# Side-chain swaps in an antibody Fv modelled against ferrous iron transport protein A

The target is ferrous iron transport protein A from Gammaproteobacteria.

Target sequence: MTISFCSLKPGESAQLVEYRDVPHDYQQHLESMGLTVGTWFCVERIAPLGDPMQIRLRGFSLGLRKQEASGLRVIKR

Starting Fv, with heavy chain (HC) and light chain (LC) each numbered sequentially: VH: QVQLKESGPDLVQPSQTLSLTCTVSGFSVTSYGVHWVRQPPGKGLEWVGTLESGGKTNYNSALKSRLSISRDTSKNQVFLKLSSLETEDTAMYYCTRRPVWDGSENGVSYWGQGTSVTVSS VL: DIQMTQTTSSLSASLGDRVTFSCRASQDVEDELNWYQQKPDGTVKLLIFYTSNLASGVPSRFSGSGSGTDYSLTIANLEQEDFATYFCQQLVNLPYTFGSGTKLEIK

Modelled complex:
């Protein structure tokens, strides 16, 4: 079942399945960091107000703000 | 400056196809998605569909069987076609760009002024 | 589809008042909730995006709050230009549905 990236909780793993209505340049930026459709990642932490979300993929951490990542659709493990 | 402007016929007949154009300046339709929203007289806003920057379409399920959204990237235009028109399709039609947070245009959403379409015999 | 409910169709208020608009979603919308102002001539502008972020050029007397399924827009110290119709919209799931709107009228 596909859900929003923004609904994930710390410790959960998910696979990116779609970039939905994401600005072209921001999608290219995330893809250059290795976050491509089909990539698995794990949520490491979320700041107390729910933003930013820190994820781990391919051996490094990436911080995402929810408004920047609102179009990322995922399948939770 | 960013501008979206809707154009098309103001009066069409039932069973015909509505064709609207959104002419965009100030950004490329390949960089940002364009949404169509409509508002029947005296009623609320209804999301119609989106053409995403990469060319993918998403349609409101209520309209999907009659709806086609496309673009001409060389003219920087987005098109809405709605077939098998009914009187309930009478509405103000808007094209808009969803607000984004990318560091350059934080918290800005652009709406066209709208174009009025009446479906009547 | 996610239903967005604005149960109050109109509010009456006076200049200088504080008013609050409510918007309820049929399921969690993950703070992906915008507020819009529509003037009588049909022009629409964004006020608040992602629940609480003030759009560019919008006066600080506007604020947004909420989480999960319950969201609010507040206007403090009403001014003449604030008498308009206010819509919420969720952007978490397709179709990106709007609330039915609440019209703010001068008392």
């Amino acid at each position: 079942m596909t859900i929003s990236f923004c609904s994930l909780k710390p410790g959960e793993s998910a696979q990116l399945v779609e970039y939905r209505d994401v600005p072209h340049d921001y999608q290219q930026h995330l893809e250059s960091m290795g976050l491509t459709v089909g990539t698995w990642f794990c949520v490491e932490r979320i700041a107390p107000l729910g933003d930013p979300m820190q994820i781990r993929l391919r051996g490094f951490s990436l911080g995402l703000r929810k408004q920047e990542a609102s179009g990322l659709r995922v399948i939770k493990r | 400056q960013v501008q979206l402007k809707e154009s098309g016929p103001d009066l069409v007949q039932p069973s015909q196809t509505l064709s609207l154009t959104c002419t965009v300046s100030g950004f490329s339709v390949t960089s940002y998605g364009v949404h169509w929203v409509r508002q029947p007289p005296g009623k609320g806003l209804e999301w119609v569909g989106t053409l995403e920057s990469g060319g993918k379409t998403n349609y409101n399920s209520a309209l999907k069987s009659r709806l086609s959204i496309s673009r001409d990237t060389s003219k920087n235009q987005v098109f809405l076609k709605l077939s098998s028109l009914e009187t309930e399709d009478t509405a103000m039609y808007y094209c808009t760009r969803r607000p984004v947070w990318d560091g350059s245009e934080n918290g800005v959403s652009y709406w066209g002024q709208g174009t009025s379409v009446t479906v009547s015999s | 589809d996610i239903q967005m409910t604005q149960t109050t169709s109109s509010l009456s208020a006076s200049l200088g008042d504080r008013v609050t608009f409510s918007c309820r979603a049929s399921q969690d919308v993950e703070d992906e909730l915008n507020w819009y102002q529509q003037k009588p001539d049909g022009t629409v502008k964004l006020l608040i995006f992602y629940t609480s972020n003030l759009a560019s050029g919008v006066p600080s007397r506007f604020s947004g709050s909420g989480s999960g399924t319950d969201y609010s827009l507040t206007i403090a110290n009403l001014e003449q230009e604030d008498f308009a119709t206010y819509f919420c919209q969720q952007l978490v799931n397709l179709p990106y549905t709007f609330g039915s709107g609440t019209k703010l009228e001068i008392k």

All structures and binding outcomes described here are predictions drawn from computer-generated interfaces, not measurements.

Trial 1. The swap HC W101D, in CDR-H3, underperforms the starting design in silico. HC Trp101 packs against target Arg65, Gln67 and Glu68, whereas aspartate only grazes Gln67 and Glu68. The swap removes a broad packing surface and brings a negative charge toward a target glutamate, and either could contribute to the decline. The starting design remains the running best.

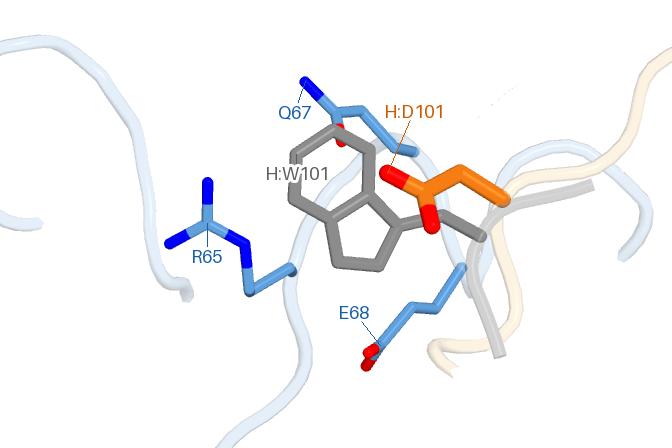
HC W101D beside target Arg65, Gln67 and Glu68, with the old side chain in gray, the new one in orange and target residues in blue. These views use one predicted model apiece and draw its polar contacts as dashes; the discussion ignores those that don't recur across predictions.

Trial 2. With HC N58H in CDR-H2, the design underperforms the running best in silico. Neither asparagine nor histidine keeps a steady contact with the target from this position, so the contacts do not explain the result. HC Asn58 is retained.

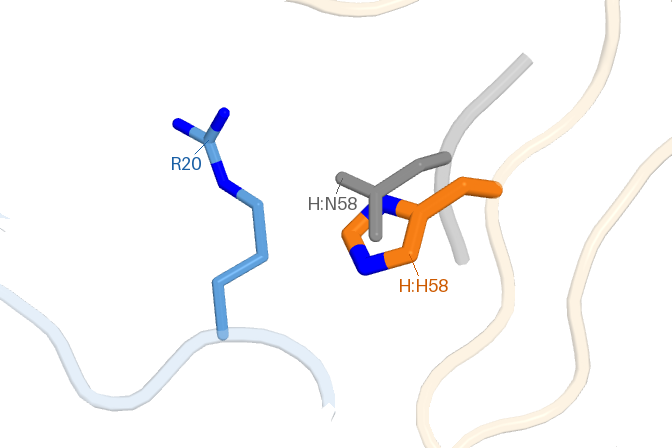
HC N58H, shown with target Arg20.

Trial 3. HC E52Y, in CDR-H2, underperforms by a wide margin in silico. HC Glu52 packs on the target's loop residues Arg20 and Asp21 and hydrogen-bonds to the backbone of Asp21, despite lying near the like charge of target Glu18. The tyrosine variant cannot be placed on the target with confidence, so its contacts are unknown. A bulky ring may be unable to reproduce the close polar fit of glutamate against this loop. The swap is dropped.

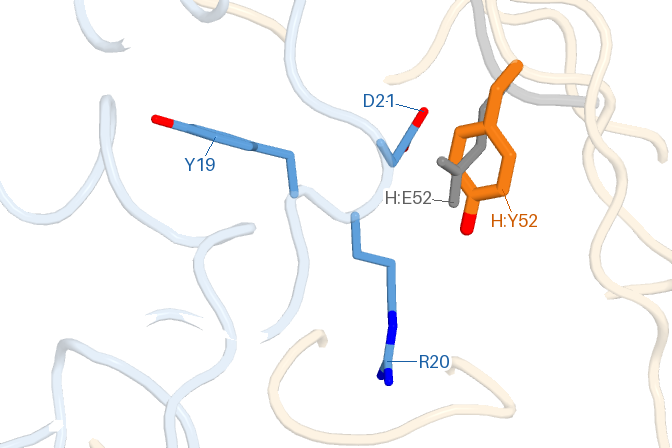
HC E52Y laid onto the earlier design's pose, with target Tyr19, Arg20 and Asp21.

Trial 4. The CDR-H1 swap HC H35Y leads to severe underperformance in silico. HC His35 both packs against target Asp21 and hydrogen-bonds to it, while the variant yields no reliable binding geometry. Tyrosine can also donate a hydrogen bond, but its hydroxyl lies farther from the backbone than a histidine nitrogen does, and the extra length plausibly does not fit here. Histidine stays.

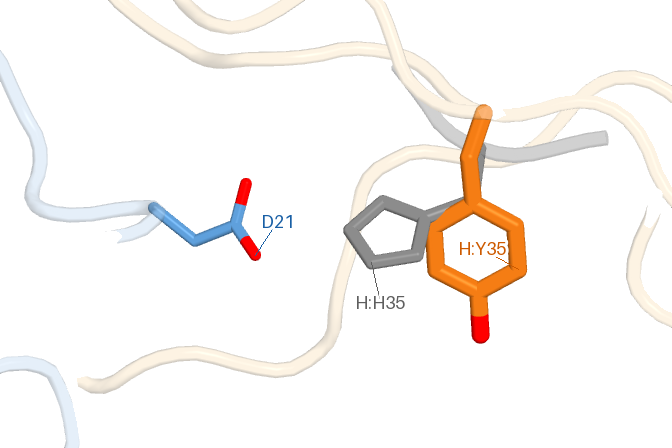
HC H35Y, shown with target Asp21.

Trial 5. HC V100F, in CDR-H3, outperforms the running best in silico. Valine and phenylalanine both pack on Pro23 in the target loop, so the partner is unchanged. Aromatic faces often sit well against proline rings, and the larger side chain may cover this one more fully. The variant becomes the running best.

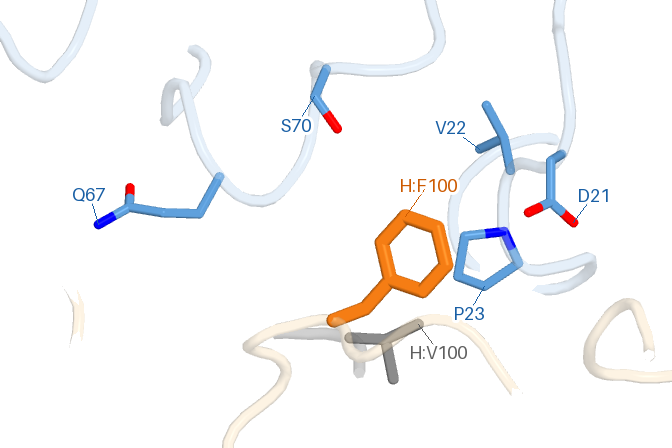
HC V100F with target Asp21, Val22, Pro23, Gln67 and Ser70.

Trial 6. Making the swap LC Y50L in CDR-L2 leaves in silico performance essentially unchanged. In the running best, LC Tyr50 packs on target Cys6, Lys66 and Ser70, of which leucine keeps only Lys66. Elsewhere, LC Glu30 gains packing on target Ile3 and LC Glu32 on target Ser4, which may offset the loss. A smaller hydrophobic residue thus seems tolerable without offering an advantage, and tyrosine is kept.

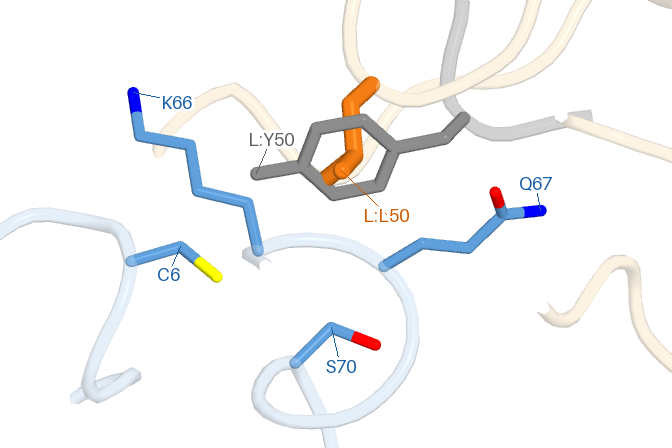
LC Y50L with target Cys6, Lys66, Gln67 and Ser70.

Trial 7. HC R98A, in CDR-H3, greatly underperforms the running best in silico. HC Arg98 forms a salt bridge with target Asp21 and a hydrogen bond to target Ser70, linking separate loops of the target. Alanine has neither the reach nor the charge to do this, and the predicted placement of the variant is too uncertain to interpret. Loss of that link is a likely cause, and the swap is not carried forward.

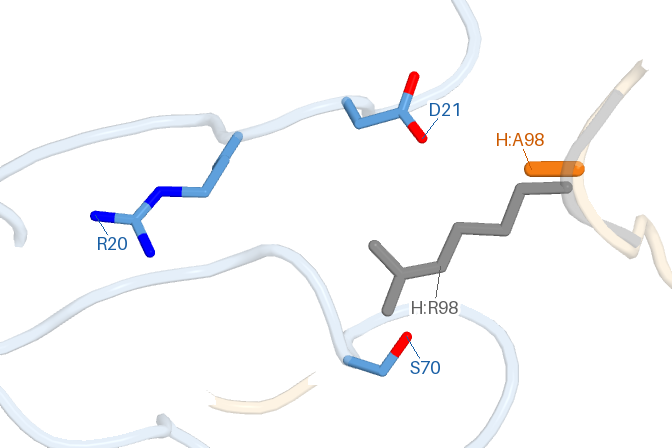
HC R98A laid onto the earlier design's pose, with target Arg20, Asp21 and Ser70.

Trial 8. The CDR-L3 variant LC V92G performs about as well as the running best in silico. LC Val92 hydrogen-bonds to Arg73, on a target strand, through its backbone, and glycine preserves this bond. Nearby, LC Asn93 shifts its hydrogen bond from target Arg73 to Arg20, LC Glu30 gains a bond to target Ser7, and LC Glu32 loses its bond to target Ser4. These exchanges appear to balance, suggesting that the valine side chain contributes little. The running best is unchanged.

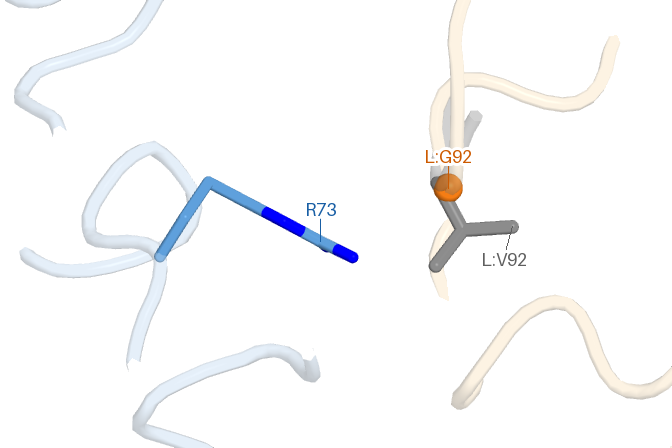
LC V92G, shown with target Arg73.

Trial 9. Together, HC S31Q in CDR-H1 and LC Y50F in CDR-L2 outperform the running best in silico. HC Gln31 keeps the backbone-to-backbone hydrogen bond that serine makes with target His24. It also reaches Asp25 in the same helix, packing against it and hydrogen-bonding to its backbone. LC Phe50, lacking the tyrosine hydroxyl, still packs on target Cys6 and Lys66 but exchanges Ser70 for Gln67. The longer polar reach and the more hydrophobic ring are both plausible benefits, and this trial cannot separate them. Both swaps enter the running best.

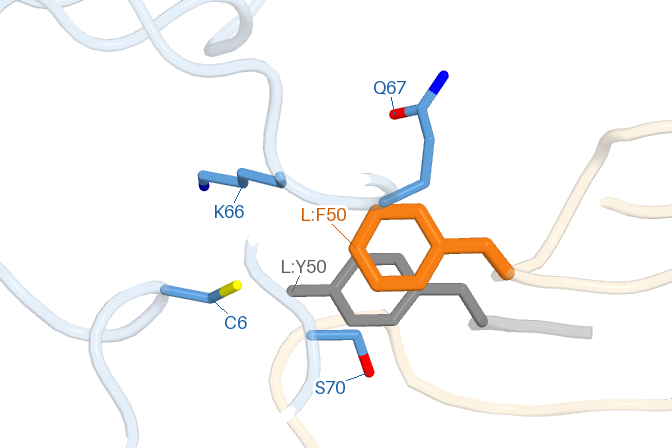
LC Y50F with target Cys6, Lys66, Gln67 and Ser70.

Trial 10. HC R98A, now applied to the updated running best, underperforms heavily in silico. The salt bridge to target Asp21 and the hydrogen bond to target Ser70 disappear, leaving alanine in only marginal contact with Asp21. The Fv shifts on the target, and LC Leu94 loses its packing on target Arg20. Taken with trial 7, this suggests that the arginine helps position the whole interface. It is retained.

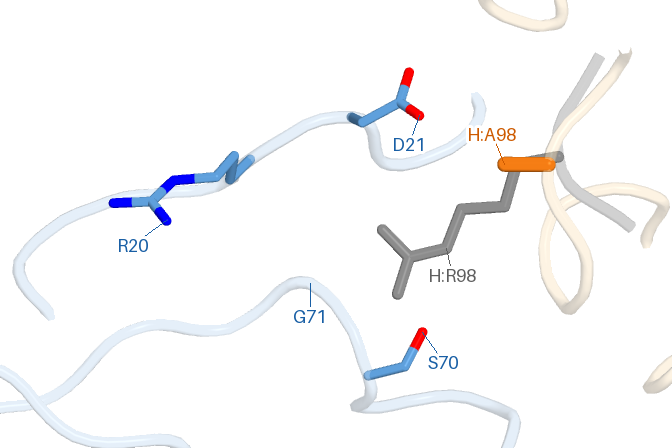
HC R98A with target Arg20, Asp21, Ser70 and Gly71.

Trial 11. With HC F100A, the design roughly matches the running best in silico. HC Phe100 packs on target Pro23, whereas alanine makes no lasting contact. HC Arg98 takes up packing on Pro23 but gives up its salt bridge to target Asp21 and its hydrogen bond to target Ser70. The contacts do not readily explain how such losses leave the outcome level. The result cautions against treating either the aromatic ring or that salt bridge as indispensable, even though removing the arginine side chain is costly. Phenylalanine remains in the running best.

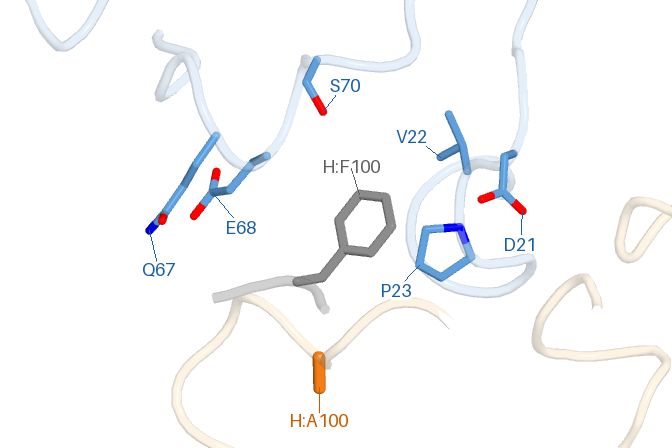
HC F100A with target Asp21, Val22, Pro23, Gln67, Glu68 and Ser70.

Trial 12. The swap HC W101Q outperforms the running best in silico. In this background, HC Trp101 packs only on Gln67 of a target helix, while HC Gln101 hydrogen-bonds to that residue through its own backbone. Because the bond does not use the new side chain, the benefit may come from how CDR-H3 settles once the indole is gone. Aspartate fared poorly here in trial 1, albeit in a different background, so a neutral side chain may suit the neighborhood of target Glu68 better than an acidic one. The variant becomes the running best.

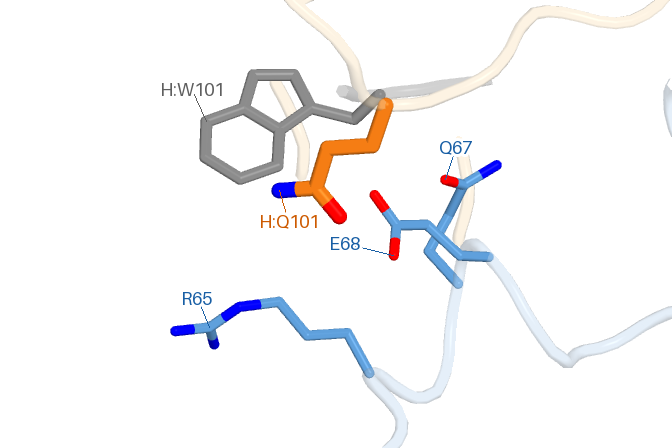
HC W101Q with target Arg65, Gln67 and Glu68.

Trial 13. Combining HC Q31S with HC F100V, which restores the starting residue at each position, underperforms substantially in silico. HC Ser31 keeps the backbone bond to target His24 but loses the packing and hydrogen bond at Asp25. HC Phe100 by now packs on target Pro23, Tyr26 and Glu68, and valine holds none of these steadily. LC Phe50 also loses the contact with target Ser70 that it has in the running best. Shorter side chains probably leave this region poorly covered, but the decline cannot be assigned to either swap alone. Neither is kept.

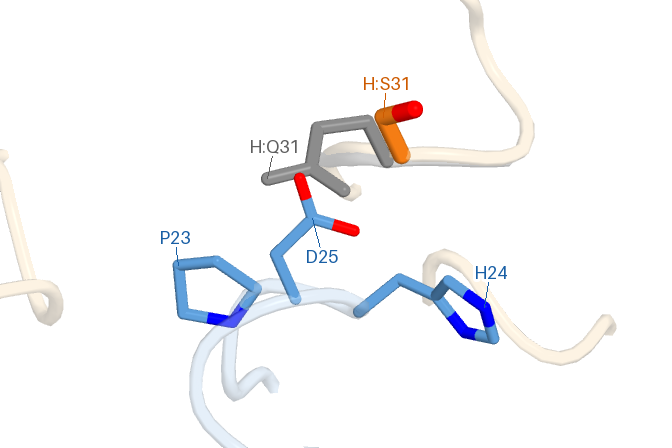
HC Q31S with target Pro23, His24 and Asp25.

Trial 14. In silico, HC E52P underperforms the running best by a large margin. Proline loses the glutamate's packing on target Arg20 and its hydrogen bond to the Asp21 backbone, and only brushes Asp21. The disruption spreads: HC Lys56 loses its salt bridge with target Glu18, HC Phe100 its packing on target Glu68, and LC Leu94 its packing on target Arg20. A hydrogen bond gained between HC Gln101 and target Gln67 does not compensate. Proline may also distort CDR-H2, but the similar outcome with tyrosine suggests that the glutamate's fit matters more than relief of its repulsion with Glu18. HC Glu52 stays.

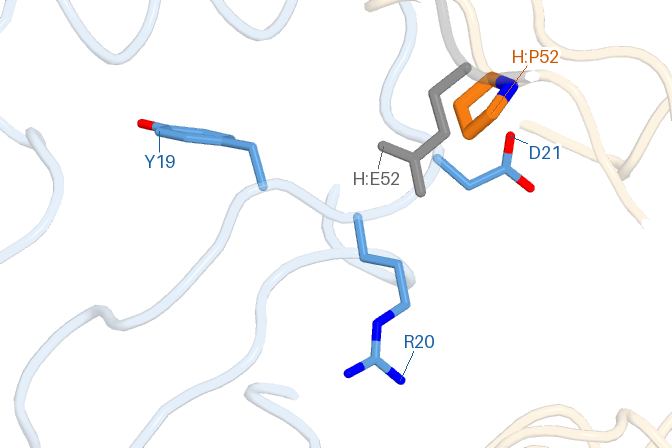
HC E52P with target Tyr19, Arg20 and Asp21.

Trial 15. The pair HC Q31H and LC F50N strongly underperforms in silico. HC His31 retains the backbone bond to target His24 and packs on that residue, but no longer engages Asp25. LC Phe50 packs on target Cys6, Lys66, Gln67 and Ser70, whereas the small, polar asparagine loses Cys6 and makes only glancing contact with the rest. Either loss could account for the result, and both swaps are discarded.

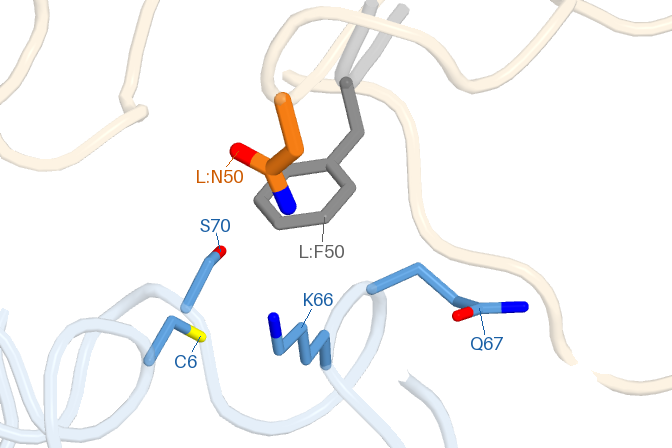
LC F50N with target Cys6, Lys66, Gln67 and Ser70.

The best design overall is that of trial 12, which carries HC S31Q, HC V100F, HC W101Q and LC Y50F. It far outperforms the starting design in silico, and its interface is predicted with confidence.

Final sequence: VH: QVQLKESGPDLVQPSQTLSLTCTVSGFSVTQYGVHWVRQPPGKGLEWVGTLESGGKTNYNSALKSRLSISRDTSKNQVFLKLSSLETEDTAMYYCTRRPFQDGSENGVSYWGQGTSVTVSS VL: DIQMTQTTSSLSASLGDRVTFSCRASQDVEDELNWYQQKPDGTVKLLIFFTSNLASGVPSRFSGSGSGTDYSLTIANLEQEDFATYFCQQLVNLPYTFGSGTKLEIK

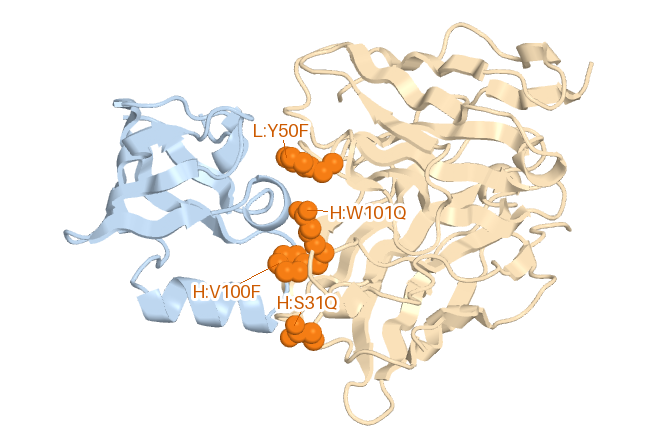
The whole final complex, with the target in pale blue, the binder in pale orange and side chains that differ from the start as orange spheres.

The predictions favor a binder that holds the target's Arg20–Asp21 loop with closely fitted polar side chains. HC His35 hydrogen-bonds to Asp21, HC Arg98 pairs with its charge, and HC Glu52 binds its backbone. Every replacement tried at these positions is heavily penalized, so tyrosine at HC 35 or 52, proline at HC 52 and alanine at HC 98 are best avoided. Alongside, HC Lys56 pairs with target Glu18, LC Leu94 packs on target Arg20, and LC Asn93 and the LC Val92 backbone bind target Arg73.

Around this center, the predictions favor an aromatic residue at HC 100 over target Pro23, Tyr26 and Glu68, although alanine is tolerated in an earlier background. At HC 101, beside target Gln67, they prefer neutral glutamine to tryptophan and disfavor aspartate. They also favor glutamine at HC 31, reaching target Asp25, together with a hydrophobic ring at LC 50 against target Cys6, Lys66, Gln67 and Ser70. The evidence for those two preferences comes mainly from paired swaps, so it supports the combination more firmly than either residue alone.